The target was a CBS-domain-containing protein from Reinekea: MTVSTIMTRKVQTLTPENSFETVREIFRKVSFHHLVVVNDHNELKGILSDRDMMAQIALWLDRNNGESFTDFLPRLTVGDVMTRDVITVDAETPIDTASVLLLENRISSLPVIDVDQKVIGIVTWKDLLKYYVYE

The starting design was a 72-residue minibinder: MDDFIDSILKVLSRRPDGPHPIKPAHVRRLYEENGGDLVATIRSLLKSRGFDLDEEVGAEFLKAVIAARRRR

Predicted starting complex, target first:
């Protein structure tokens, strides 16, 4: 069994140019804690978590002593905050391999990409757990 | 198998999981009722509660289920 059989195919995505306010609106509406970042060609560029977002904002505030948050916030984009080193799998990746990657790297989701680096799905710990308990 | 169930019970006893926490005593009873079958126990819990779990609890469930399946 491969990830293609369990992956979520409708992936909520962002672009690096999306604003911080767009991200906040999406996180308010969904239960996801991670969003996949793609370019205009649906090629993977990064991943963004709500925890990573908070951490990057804190680091930015440390470096910008004296700048008010309300002046800084409108200029903050997804590209400024996203993690670019994304652990991914392909559609043919065995489910057991994806599970090990997710658990060993302490991450909650794995973008699924094709040979052209286009995002075709996402696998979460919920998808994996569902597979093991109902199969 | 006992190591896996003990790990799950430990995580559950340390974490308040919102308005509908999974109680360690309930997990222990289901485990015994399922004859020590951890996968069947987790399946029963998820049927009654769905997949609305804290990520840490979910990761522990996933680790335990994978380990239990590899022993078979």
């Amino acid at each position: 069994m491969t990830v293609s059989t369990i992956m979520t195919r409708k992936v909520q995505t962002l672009t690096p140019e999306n604003s911080f306010e767009t991200v906040r609106e999406i996180f308010r509406k969904v239960s996801f804690h991670h969003l996949v970042v793609v370019n205009d060609h649906n090629e993977l560029k990064g991943i963004l978590s709500d925890r990573d977002m908070m951490a990057q904002i804190a680091l930015w505030l440390d470096r910008n002593n004296g700048e008010s948050f309300t002046d800084f916030l409108p200029r903050l984009t997804v590209g400024d905050v996203m993690t670019r080193d994304v652990i991914t799998v392909d559609a043919e990746t065995p489910i057991d391999t994806a599970s090990v990657l997710l658990l060993e790297n302490r991450i909650s989701s794995l973008p699924v990409i094709d040979v052209d680096q286009k995002v075709i799905g996402i696998v979460t710990w919920k998808d994996l757990l569902k597979y093991y308990v109902y199969e | 198998m006992d190591d896996f169930i003990d790990s799950i019970l430990k995580v559950l006893s340390r974490r308040p999981d919102g308005p509908h926490p999974i109680k360690p005593a309930h997990v222990r009873r289901l485990y015994e009722e399922n004859g020590g079958d951890l996968v069947a126990t987790i399946r029963s819990l998820l049927k009654s509660r769905g997949f609305d779990l804290d990520e840490e609890v979910g990761a522990e469930f996933l680790k335990a289920v994978i380990a239990a399946r590899r022993r078979r």

The site centred on a target helix carrying the nonpolar side chains W125, L128, L129 and V133, alongside K126, K130 and the tyrosines Y131, Y132 and Y134. Nearby lay the target's L102 and L103 and its loop from R106 to S108. The binder met this surface with its third and fourth helices and the loop between them. Every structure and outcome described here was predicted by computation, and none was measured in an experiment.

## Variant 1: F61R

F61R seemed to diminish predicted affinity sharply. In the binder's fourth helix, F61 had rested against target L129; with arginine there, no reliable bound arrangement emerged. A charged group probably made a poor neighbour for the leucine. The starting design remained the current lead.

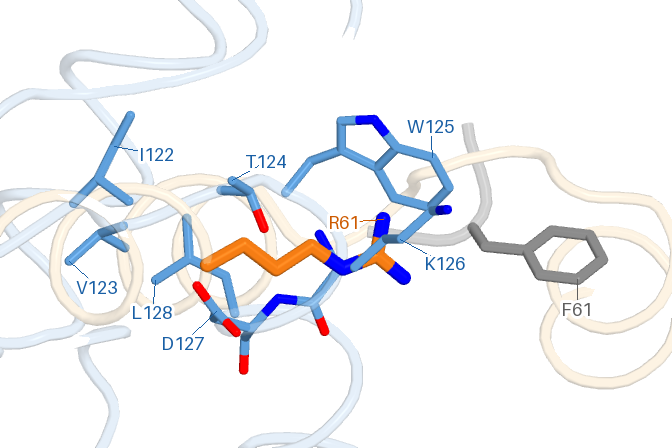
F61R overlaid on the earlier pose near target W125, K126 and L128, with the old side chain gray, the new one orange and target residues blue. Only one of the repeated predictions is pictured each time, with dashes for its possible hydrogen bonds; the discussion ignores those that don't recur across predictions.

## Variant 2: I5L and V65A

Predicted affinity after I5L and V65A improved, and both swaps were carried forward. Binder position 5, in the first helix, had no persistent target contact with either residue. In the fourth helix, A65 kept valine's contact with target Y132, while binder F51 gained packing against target K126 and binder R69 gained packing and a hydrogen bond with target Y131. The smaller alanine may have let the helix settle closer, but neither swap was tried alone.

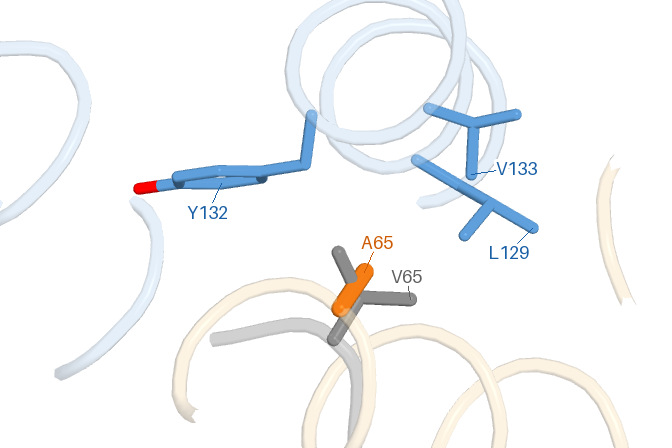
V65A beside target L129, Y132 and V133.

## Variant 3: F51H and R69N

The takeaway for F51H and R69N was that modelled binding deteriorated greatly. The binder's loop residue F51 had lain against target K126, L129, K130 and Y134, whereas the more polar histidine found no lasting partner. Binder N69 touched target Y132 and hydrogen-bonded to its backbone, but lost arginine's contacts with Y131. The binder also moved on the site, and either swap could have been responsible.

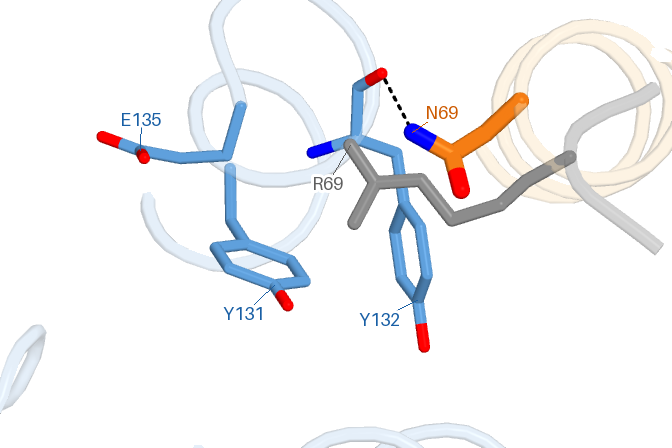
R69N with target Y131, Y132 and E135.

## Variant 4: R43M

With R43M present, the binder's predicted hold loosened markedly. From the third helix, R43 had touched target V133 and Y134 and hydrogen-bonded to the V133 backbone. Methionine, whose side chain cannot donate that bond, instead met target K126 in a displaced pose, where binder L46 and F51 both left target L129. The arginine may therefore have helped to keep the binder aligned.

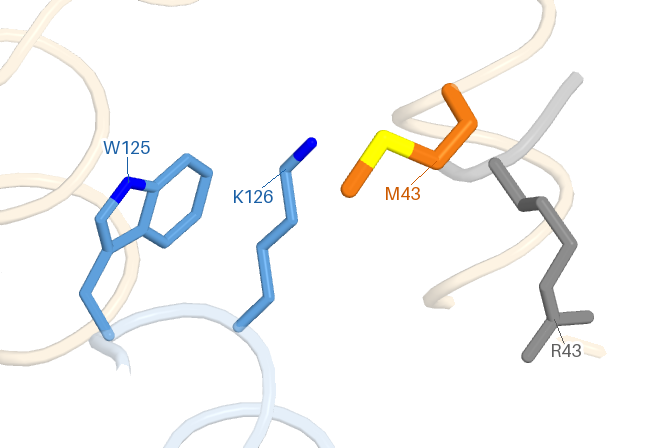
R43M near target W125 and K126, with the old binder overlaid on the new pose.

## Variant 5: V39M, E55D and A59R

Together, V39M, E55D and A59R appeared to enhance computed affinity, and this variant became the current lead. In the third helix, M39 settled against target V133, which valine had only grazed. In the fourth, E55 had by this stage formed a salt bridge with the target's R51; the shorter D55 instead hydrogen-bonded to target S108 and W125.

Binder A59 had scarcely reached target L103, but R59 lay along L102, L103 and R106 and hydrogen-bonded to S108 and the I107 backbone. Arginine's hydrocarbon stem and polar tip plausibly suited this mixed surface. The gain belonged to the swaps jointly, and came although binder R43 lost target Y134 and binder R69 lost a hydrogen bond to target Y131.

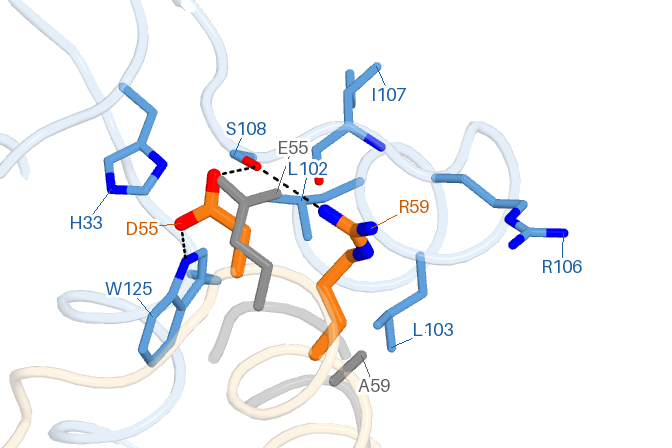
E55D and A59R among target L102, L103, R106, I107, S108 and W125.

## Variant 6: M39L, F51I and L62E

Expected affinity after M39L, F51I and L62E was much reduced, and the binder could not be placed with confidence. Previously, M39 had touched target V133, F51 had covered the patch around target K130, and the fourth helix's L62 had nestled among target L103, W125, L128, L129 and Y132. Burying a carboxylate in that pocket was a likely cost, though it could not be separated from the other swaps.

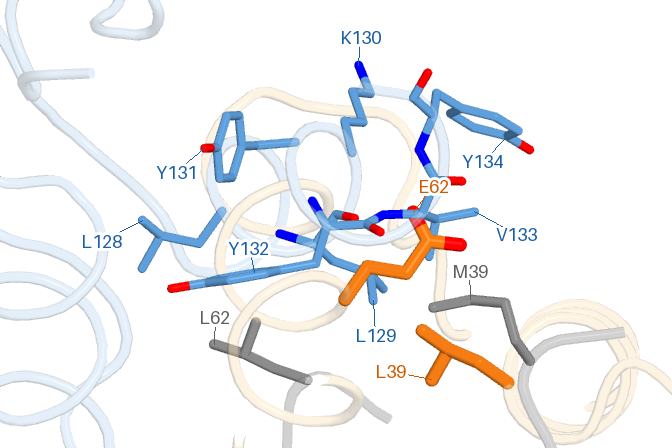
L62E and M39L overlaid on the earlier pose near target L128, L129, Y132 and V133.

## Variant 7: M39F and R69K

For M39F and R69K, the upshot was that predicted binding deteriorated. Binder F39 left target V133 for W125, K126, L129 and K130, and binder R43 lost V133 as well. Binder K69 kept target Y132 but exchanged Y131 for a hydrogen bond to the E135 backbone. The bulky ring may have competed for surface that other binder residues had occupied.

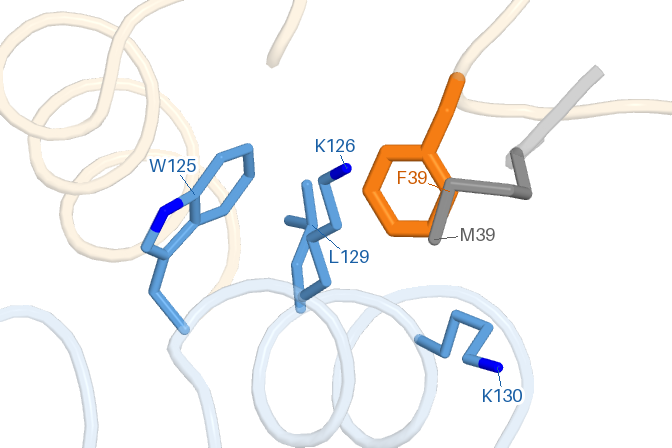
M39F near target W125, K126, L129 and K130, with the old binder overlaid on the new pose.

## Variant 8: F51V, R59K and F61W

Once F51V, R59K and F61W were present, the modelled hold loosened severely, leaving no credible complex. Valine offered less surface than F51 had spread around target K130, lysine had fewer hydrogen-bond donors than R59 had offered target I107 and S108, and tryptophan added bulk where F61 had met target L129. Any of these could have mattered.

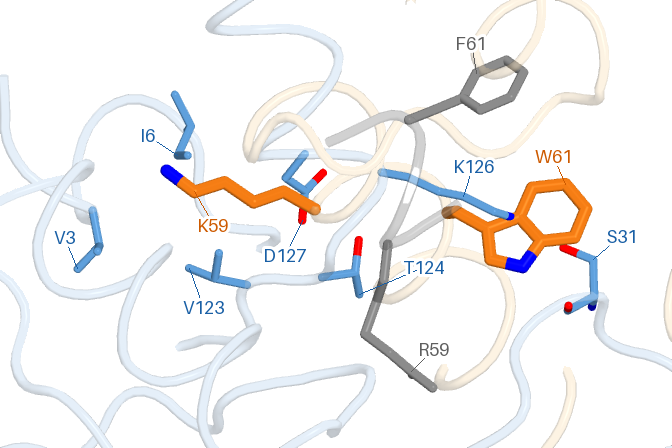
R59K and F61W overlaid on the earlier pose, with target V123, T124, K126 and D127.

## Variant 9: I42S

I42S seemed to diminish predicted affinity greatly. This third-helix isoleucine had only brushed target V133, and serine only brushed L129 and V133, so direct contacts explained little. Among the changes nearby, binder L46 traded target V133 for K130, and binder F51 lost target K126 and K130. Isoleucine perhaps supported the interface from behind.

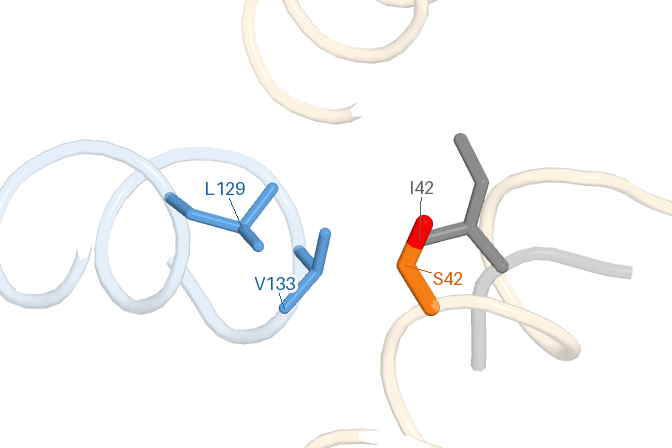
I42S beside target L129 and V133.

## Variant 10: L62G

Computed affinity after L62G fell steeply, and no dependable pose remained. Glycine removed the side chain that had filled the space between target L103, W125, L128, L129 and Y132. Made alone, this swap suggested that the pocket needed filling, although glycine may also have destabilised the binder's helix.

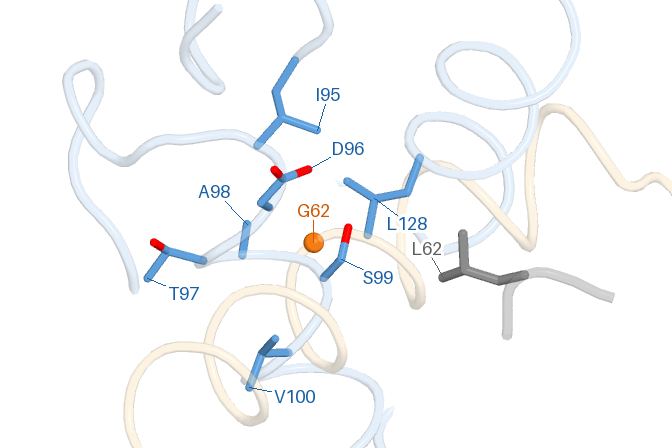
L62G overlaid on the earlier pose, with target S99, V100 and L128.

## Variant 11: L46E, G58S and R69K

The verdict on L46E, G58S and R69K was that predicted binding deteriorated badly. In the third helix, L46 had packed against target L129 and V133; glutamate instead formed a salt bridge with K126. Binder S58 hydrogen-bonded to target W125, which glycine had hardly reached, and K69 bonded to the target backbone at E135 rather than Y131. The binder shifted, taking M39 and R43 off target V133. The new polar contacts apparently did not repay the lost packing.

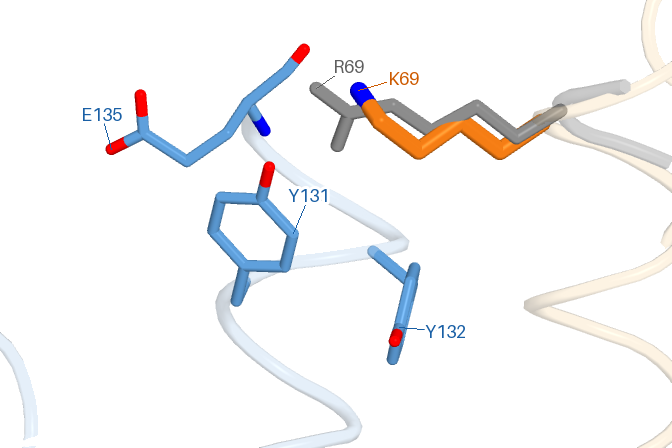
R69K with target Y131, Y132 and E135.

## Variant 12: L53N and D55E

With L53N and D55E in place, the predicted hold slackened considerably. The binder's loop residue L53 had leaned on target W125, whereas asparagine merely skimmed the target's R51. Binder E55 touched target S108 but lacked aspartate's hydrogen bonds to S108 and W125. Both swaps thus gave up contact with the tryptophan, which may explain why the binder changed position.

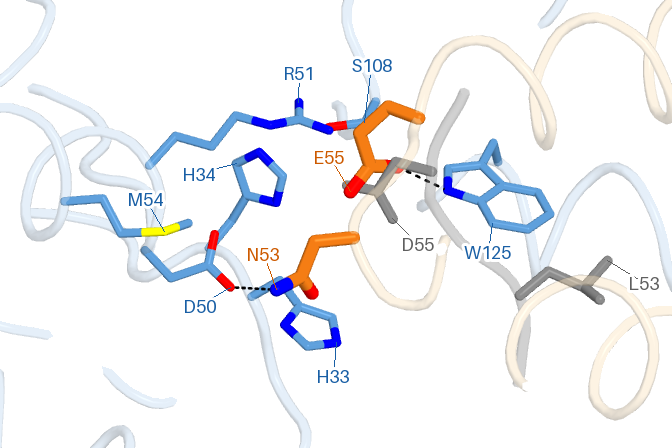
D55E and L53N near target H34, R51, S108 and W125.

## Variant 13: L62I

L62I seemed to leave predicted affinity about intact, and was not carried forward. Isoleucine retained the contacts with target L103, W125, L129 and Y132, losing only L128. The pocket appeared to tolerate different branching in a nonpolar side chain of the same size.

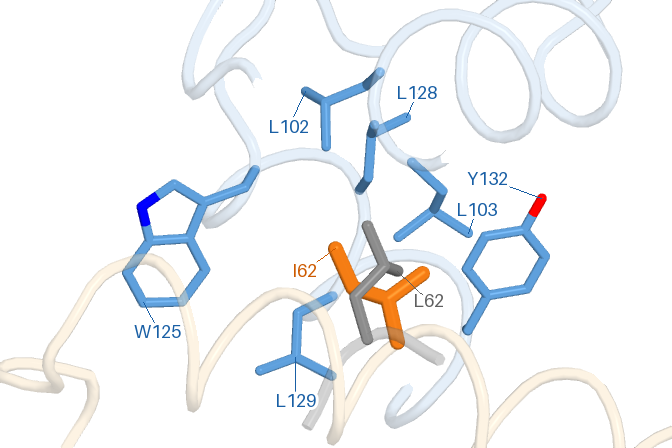
L62I among target L103, W125, L128, L129 and Y132.

## Variant 14: F51Y and D55E

Modelled affinity after F51Y and D55E was greatly reduced. Tyrosine added only a hydroxyl, yet kept none of the packing that F51 had made with target K126, L129, K130 and Y134. Binder E55 still hydrogen-bonded to target S108, but not to W125. The more polar ring, the longer acid or both may have fitted poorly.

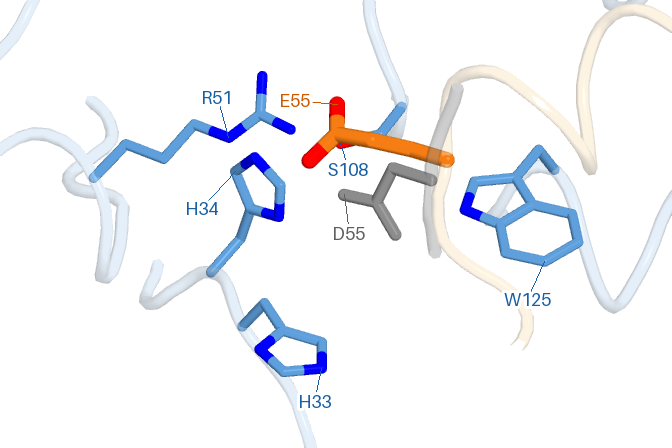
D55E near target H34, R51, S108 and W125.

## Variant 15: R43T, D55T and I66F

The takeaway for R43T, D55T and I66F was a steep decline in predicted binding, with no trustworthy pose. The threonines replaced residues that had hydrogen-bonded to the target's V133 backbone and to its S108 and W125. Phenylalanine enlarged a fourth-helix side chain that had already touched target Y132. The separate costs could not be told apart.

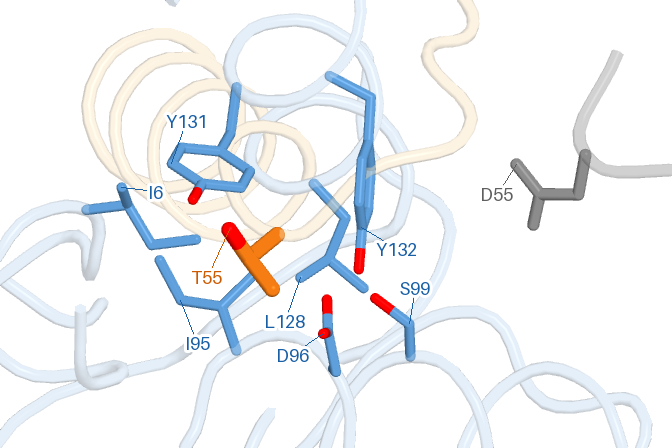
D55T overlaid on the earlier pose, with target S99, L128, Y131 and Y132.

## Variant 16: P21E

Provided P21E was present, the binder's predicted hold tightened, and this variant became the current lead. Neither proline nor glutamate in this binder loop made sustained contact with the target, so the contacts did not explain the gain. An effect on loop conformation or overall charge was possible.

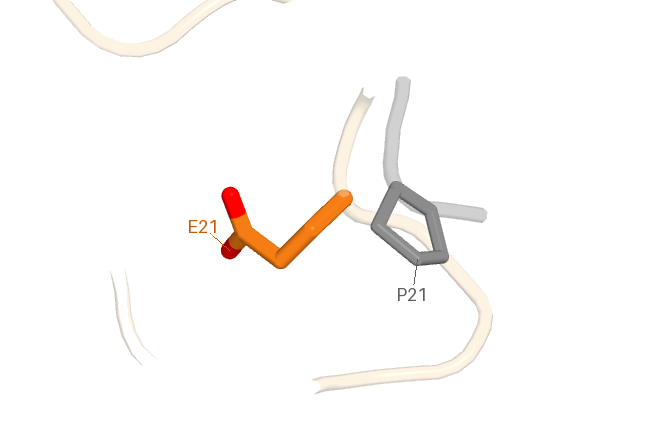
P21E, with no target residue close enough to be drawn.

## Variant 17: D54I and R69N

D54I and R69N appeared to diminish computed affinity strongly. Binder loop position 54 only grazed target W125 with either residue. Binder R69 had packed against target Y131 and Y132 and hydrogen-bonded to both backbones, while N69 kept just the Y132 packing. Shorter reach was a plausible cause, though D54I may have contributed.

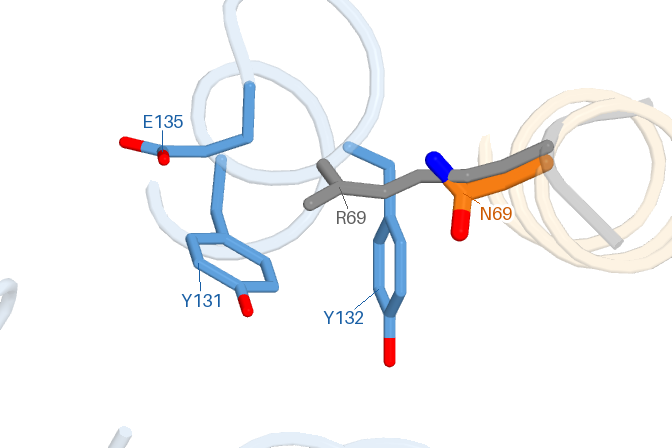
R69N beside target Y131, Y132 and E135.

## The resulting design

The best design carried I5L, P21E, V39M, E55D, A59R and V65A, and was predicted to bind far better than the start, through a confidently modelled interface.

Its sequence was: MDDFLDSILKVLSRRPDGPHEIKPAHVRRLYEENGGDLMATIRSLLKSRGFDLDDEVGREFLKAAIAARRRR

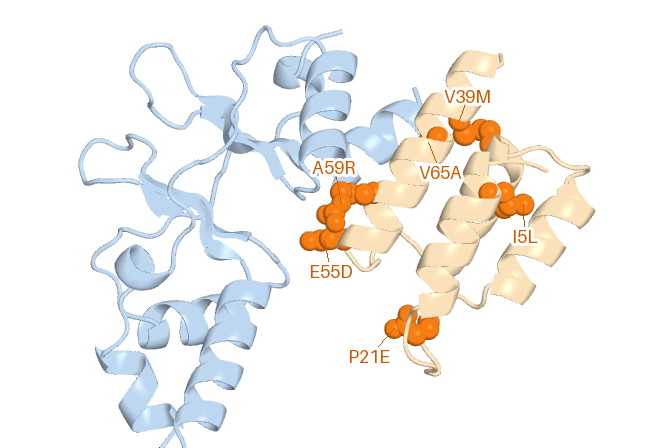
The final complex, with the target pale blue, the binder pale orange and side chains that differ from the start as orange spheres.

## What the target asked of a binder

The predictions favored a nonpolar centre: leucine or isoleucine at binder position 62 in the pocket between target L103, W125 and Y132, binder L46, F51 and F61 around target L129, and binder L53 on target W125. Binder I42 mattered despite little direct contact.

Around that centre, they favored hydrogen-bonding side chains of suitable reach: long arginines at 43 and 69 for the target backbone from Y131 to V133, and a short aspartate at 55 with arginine at 59 for the region around target S108. Methionine at 39 added packing on target V133. Only positions 42, 43, 61 and 62 among these were changed alone, so the other preferences were less certain.

The predictions argued against placing charge in the nonpolar centre, shrinking residue 62 to glycine or 42 to serine, replacing F51, or shortening the arginines. New polar contacts were no assurance of better predicted binding when the central packing was lost.